# Side chains at work in a minibinder for a DUF2794 protein

The target is a DUF2794 domain-containing protein from Rhodobacter capsulatus.

Target sequence: MTLQPPTPFPGPAPAPAQVTFDRRELGAILAVYGRMVAMAEARDYALSFGREAAVFAILRRTMESPLYRLEKRPALRNRQGIYALIGAEGQVLKRGHELAPLLRVIERKLIRAVE

Starting binder: DEFIELMLDIVLFLMQLGIEYARERYDDPRDYEFIIKFRFDDGEEKAILEIRNLDTGEVEEAEINIEELEELLEEYDGDFGFPVFQ

The two are predicted to dock like this:
């Protein structure tokens, strides 16, 4: 694959067709990820941006299954909520309309790992 | 913290590059997805950007070291292009 530099847009760039995380969401997730790295509980991460969902995956190593996946699915805003936290075995740990409560699940498990 | 801010800037930068690359390759933006992988081996810190064609399943891939991305971000001040993936 050969990528070319982006061309400047006048004013705000058009919204992408893919589901993405905005700067505030990414900052919150990366802060939790960084704490996990500092405590040697994670190393790598990956993001995917698709038509129906964005996923942030936190990994111990790239070749391993993710420790956590944070999914954003805007189509679910009138149902279970747009965010889901998925554990290492594919189980849904928490769903909701706000990201912070899902991140607190990770942080609480991180505190228990130290104890 | 400066590491988190650097990673945030890198993620947003790679996301924009991937979107712009795909807009020039695909007529319908719904026909592809992006994957960005960050790997932090000792002495080898890198990002891998993947663009997957959702019709065929074919993947295009680019790899760049975090140090190179950091240098590009320091040079990027709004107007200069990004010759990293020529």

Every structure and effect described here is computed, and none has been confirmed by experiment.

## The binder's first helix and its surroundings

Q: Binder Leu17 rests against target Pro5 and Pro6. How is binding affected by p.Leu17Thr?

A: Hardly at all, by prediction, so the starting design remains our reference, the best design so far. Threonine only grazes target Leu3, Gln4 and Pro6, while binder Glu20 gains a hydrogen bond to the target's Thr7 backbone, perhaps compensating.

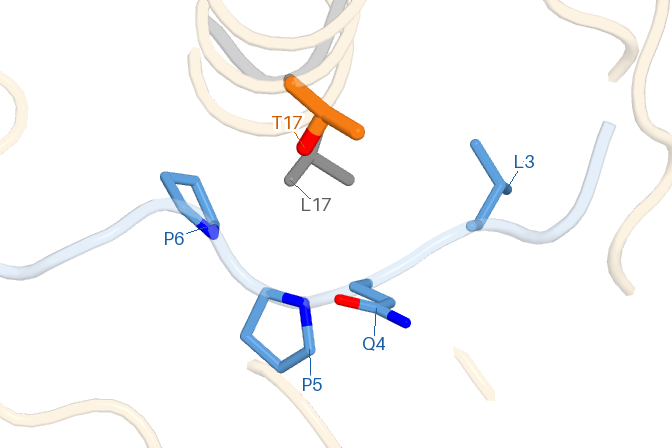
Binder p.Leu17Thr, with the old side chain gray, the new one orange, and target Leu3, Gln4, Pro5 and Pro6 blue. Only one of the repeated predictions is pictured each time, with dashes for its possible hydrogen bonds; the discussion ignores those that don't recur across predictions.

Q: Binder Leu12 lies against Arg23 and Leu26 of a target helix. Does p.Leu12Phe disrupt association?

A: No, predicted association is promoted, and this mutant becomes the reference. Phenylalanine keeps both partners, and its broad ring probably covers the leucine and the arginine's hydrocarbon stem more fully.

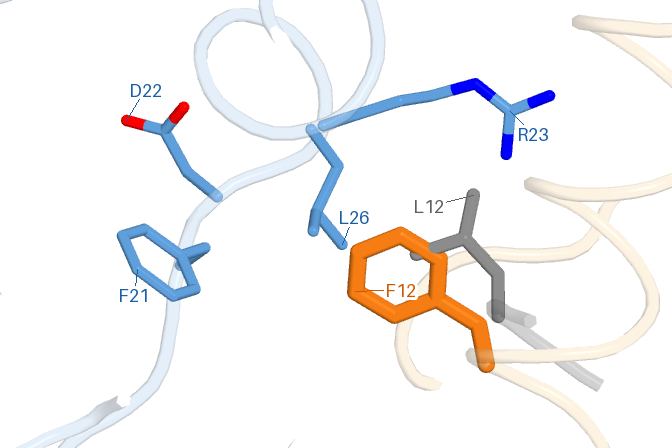
Binder p.Leu12Phe with target Phe21, Asp22, Arg23 and Leu26.

Q: Binder Glu5 and Asp9 form salt bridges with target Arg23. Binder Leu72, in the second helix, meets target Pro5, and binder loop residue Phe80 brushes target Pro6. Are p.Glu5Pro, p.Asp9Tyr, p.Leu72Phe and p.Phe80Val together predicted to strengthen or weaken binding?

A: They are predicted to weaken it greatly, and are dropped. Tyr9 skims target Pro6, and the other new residues find no lasting partner. Losing the acids around the positive arginine is a plausible cause, though no substitution is tested alone.

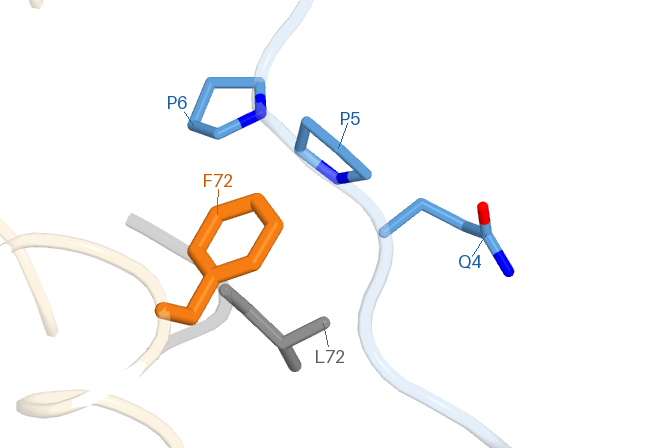
Binder p.Leu72Phe with target Gln4, Pro5 and Pro6, the old binder overlaid on the new pose.

Q: Binder Ile4 touches target Leu30 and Ala31, and binder strand residue Lys37 grazes target Tyr45 and Ala46. The binder's terminal Phe85 and Gln86 have no regular partners. Does combining p.Ile4Leu, p.Lys37His, p.Phe85Tyr and p.Gln86Glu leave binding intact?

A: No, modelled binding is severely impaired, and the reference stands. Leu4 keeps only target Leu30, His37 meets target Ala46, and Tyr85 reaches target Ala15. The pose shifts, parting binder Phe40 from target Tyr45 and binder Asp41 from target Arg43, which may outweigh the new contacts.

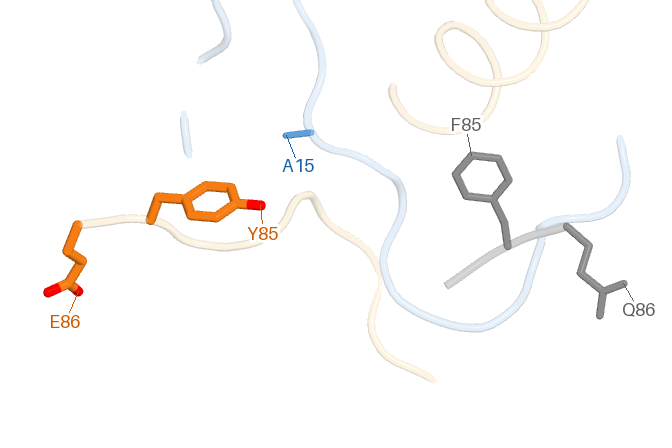
Binder p.Phe85Tyr and p.Gln86Glu with target Ala15, the old binder overlaid on the new pose.

Q: Binder Leu8 nestles among target Arg23, Leu26, Gly27 and Leu30. Binder Tyr21 and the second strand's Leu49 and Ile51 contact target Met1. How is binding affected by p.Leu8Phe, p.Tyr21Asp, p.Leu49Gln and p.Ile51Val?

A: Very negatively, in the prediction, so none is kept. Phe8 retains its neighbours, but the other three release target Met1, and binder Phe40 leaves target Tyr45. Smaller or more polar side chains probably shelter methionine poorly, although the causes cannot be separated.

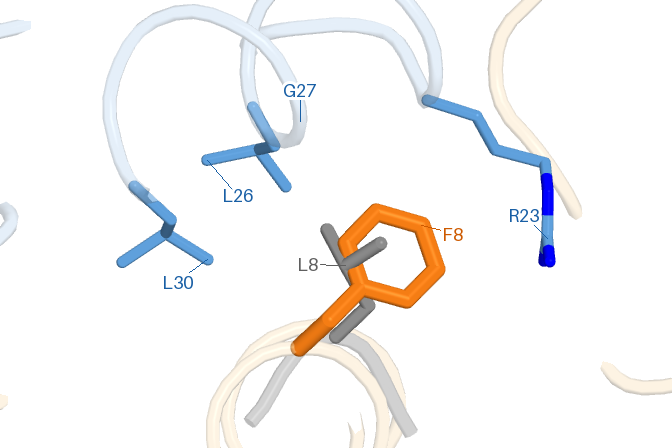
Binder p.Leu8Phe with target Arg23, Leu26, Gly27 and Leu30.

## Where the helix meets the paired strands

Q: Binder Phe3 touches target Tyr33, and binder Val11 touches target Leu47. In the binder's first strand, Phe34 contacts target Gln18 and Phe49, pairing backbones with the latter, while Glu50 in its second strand has no consistent partner. Do p.Phe3Trp, p.Val11Ile, p.Phe34Tyr and p.Glu50Ile disrupt association?

A: No, computed association is promoted, and all four enter the reference. Trp3 adds target Leu30, and Ile11 adds target Tyr45. Tyr34 keeps target Gln18 and the backbone bond but stops packing against target Phe49, while Ile50 stays unengaged. Fuller hydrophobic coverage may explain the gain, but the credit belongs to the set.

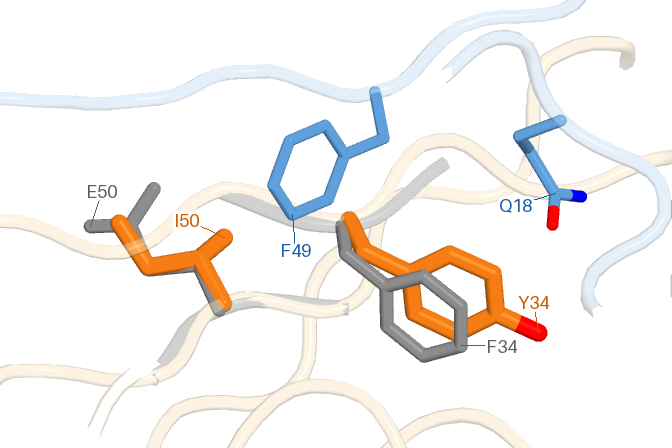
Binder p.Phe34Tyr and p.Glu50Ile with target Gln18 and Phe49.

Q: Binder Met15 reaches from the helix to target Phe49. Is p.Met15Tyr predicted to strengthen or weaken binding?

A: Neither; predicted binding stays about the same, and methionine remains. Tyrosine meets target Thr20 as well as Phe49, but contacts elsewhere are both gained and lost, perhaps cancelling out.

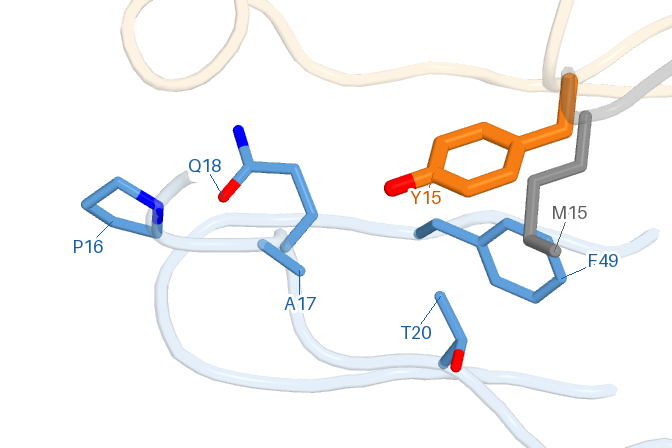
Binder p.Met15Tyr with target Pro16, Ala17, Gln18, Thr20 and Phe49.

Q: Binder Met15 touches target Phe49, and binder Ile36 pairs backbones with target Leu47. Binder loop residues Asp42 and Phe85 lack lasting contacts. Do p.Met15Glu, p.Ile36Met, p.Asp42His and p.Phe85Asn leave binding intact?

A: Yes, modelled binding is essentially untouched, and the reference stays. Glu15 and Met36 both contact target Phe49, and the new loop residues remain free. The strand pairing survives, probably because it uses main-chain atoms.

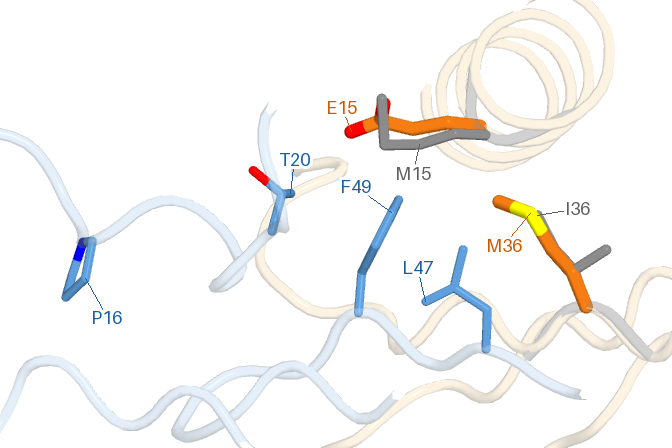
Binder p.Ile36Met and p.Met15Glu with target Pro16, Thr20, Leu47 and Phe49.

Q: Binder Glu2, at the start of the helix, has no stable target contact. How is binding affected by p.Glu2Pro?

A: It isn't, really, according to the prediction, so glutamate stays. Proline is equally unengaged, and is probably tolerated because a helix's first turn does not need the amide hydrogen it lacks.

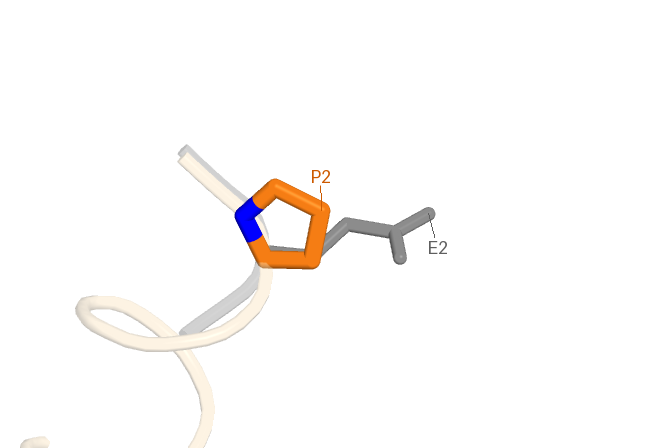
Binder p.Glu2Pro, with no target residue near enough to draw.

Q: Binder Arg39, ending the first strand, lightly touches target Asp44 and Thr62. Does p.Arg39Tyr disrupt association?

A: Yes, predicted association is disrupted, and arginine is retained. Tyrosine settles against target Asp44, but binder Ile11 and Phe40 lose target Tyr45, and binder Lys37 loses target Ala46. A flexible, positive side chain may suit this acidic neighbour better than a rigid ring.

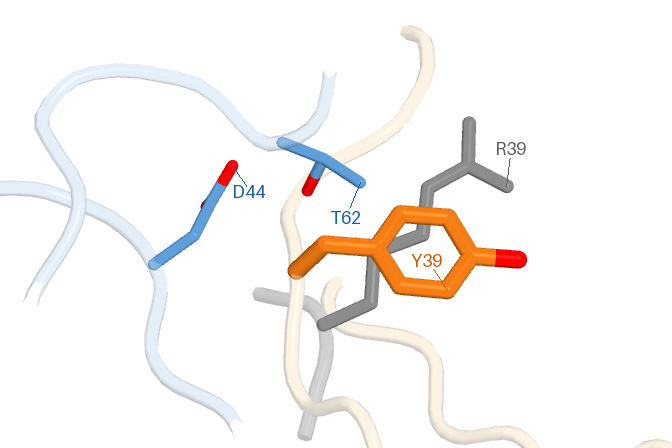
Binder p.Arg39Tyr with target Asp44 and Thr62.

## The binder's periphery and the strand edge

Q: Binder Val84, in the tail, makes no persistent target contact. Is p.Val84Lys predicted to strengthen or weaken binding?

A: Neither; expected binding is about level, and the reference holds. Lysine finds no partner, so its charge probably has little to act on.

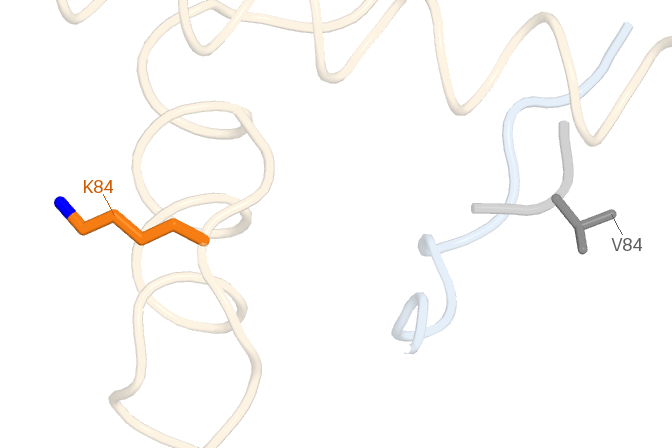
Binder p.Val84Lys, the old binder overlaid on the new pose, with no target residue in range.

Q: At the same unengaged position, does p.Val84Thr leave binding intact?

A: Yes, computed binding is essentially unchanged, and valine stays. Threonine also remains free. Both mutants lose the contact between binder Ile11 and target Tyr45, suggesting that it is dispensable.

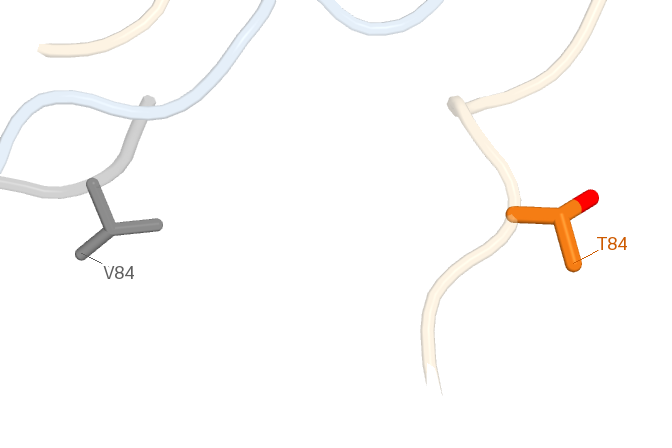
Binder p.Val84Thr, the old binder overlaid on the new pose, with no target residue in range.

Q: Binder Trp3 covers target Leu30 and Tyr33, binder Ile35 touches target Ser48, and binder Ile36 pairs with target Leu47. Pro83 sits free in the binder's tail. How is binding affected by p.Trp3Met, p.Ile35Leu, p.Ile36Trp and p.Pro83Ile?

A: Predicted binding falls sharply, and the set is discarded. Leu35 keeps target Ser48, Trp36 keeps the pairing and adds target Phe49, and neither Met3 nor Ile83 holds a contact. Binder Ile4 loses target Leu30, while binder Phe40 loses target Arg43 and its backbone hydrogen bond with target Asp44. Loosening at both the helix start and this loop may explain the fall.

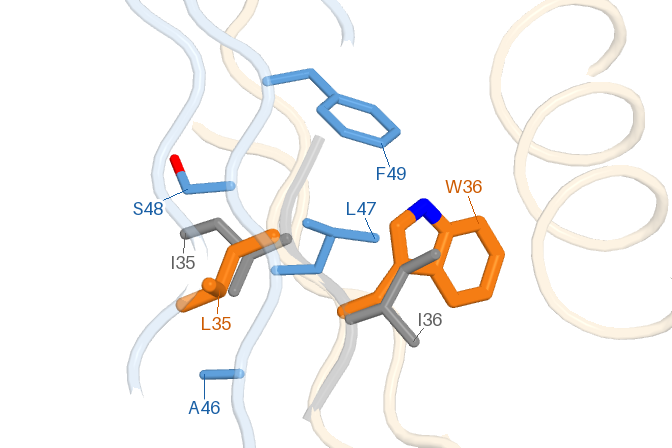
Binder p.Ile36Trp and p.Ile35Leu with target Ala46, Leu47, Ser48 and Phe49.

Q: Binder Glu68, in the second helix, has no regular target partner. Does p.Glu68Asp disrupt association?

A: No, modelled association is about the same, and the reference is kept. The shorter acid also stays off the target. Contacts rearrange around binder Phe40 and Asp41, with no evident link to the substitution.

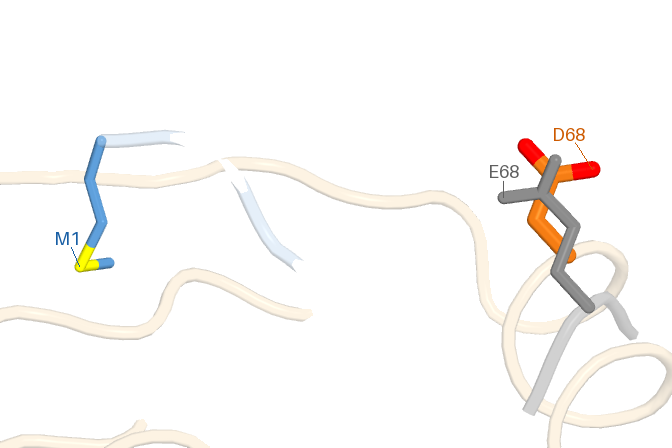
Binder p.Glu68Asp with target Met1.

Q: Binder Pro83 holds no lasting target contact. Is p.Pro83Met predicted to strengthen or weaken binding?

A: Neither; predicted binding barely moves, so proline stays. Methionine just brushes target Ala13, probably burying too little surface to matter.

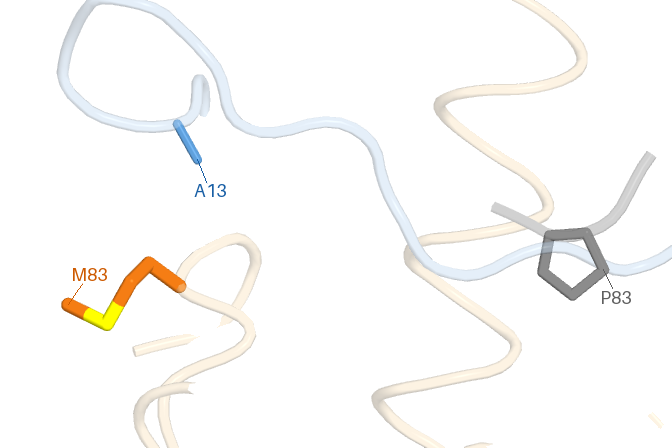
Binder p.Pro83Met with target Ala13, the old binder overlaid on the new pose.

Q: Binder Ile11 touches target Tyr45 and Leu47. Binder Tyr34, Lys37 and Phe38 lie against target Gln18, Ala46 and Tyr45, respectively. Do p.Ile11Trp, p.Tyr34Trp, p.Lys37Val and p.Phe38Trp leave binding intact?

A: No, computed binding is badly impaired, and the reference stands. Trp11 meets target Leu26, Leu47 and Phe49, Trp34 and Trp38 preserve the strand pairing, and Val37 makes only glancing contacts. Binder Trp3 and Ile4 lose target Leu30, and binder Phe40 loses target Tyr45. The combined bulk may wedge the surfaces apart.

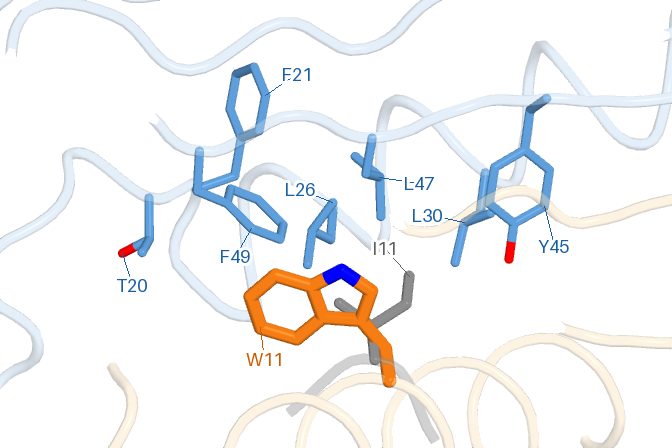
Binder p.Ile11Trp with target Thr20, Phe21, Leu26, Leu30, Tyr45, Leu47 and Phe49.

## The whole interface

The best design carries p.Phe3Trp, p.Val11Ile, p.Leu12Phe, p.Phe34Tyr and p.Glu50Ile. It is predicted to bind better than the start, with a confidently modelled interface.

Final binder: DEWIELMLDIIFFLMQLGIEYARERYDDPRDYEYIIKFRFDDGEEKAILIIRNLDTGEVEEAEINIEELEELLEEYDGDFGFPVFQ

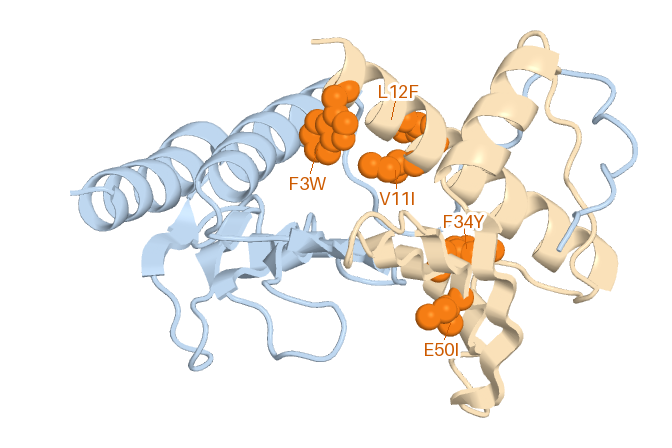
The final complex, with the target pale blue, the binder pale orange and the changed side chains as orange spheres.

The predictions favor a hydrophobic helix face, with binder Trp3, Ile4, Leu8 and Phe12 covering the target helix from Arg23 to Tyr33, and binder Met7 and Ile11 meeting the target strand. Phenylalanine at position 12 is the only gain shown in isolation. Acids at binder positions 5 and 9 complement target Arg23.

They also favor a strand whose positions 34, 36 and 38 pair backbones with target Phe49, Leu47 and Tyr45, followed by binder Arg39 rather than tyrosine, an aromatic Phe40, and an acidic Asp41 facing target Arg43. In every mutant with weaker predicted binding, binder Phe40 loses either its packing with target Tyr45 or its hydrogen bond with target Asp44.

Binder position 15 accepts varied side chains, and single substitutions in the tail bring no predicted benefit. Combined mutants suggest, less firmly, avoiding loss of the helix's acids or its aromatic at position 3, polar replacements at binder positions 21 and 49, and several tryptophans crowded along the target strand.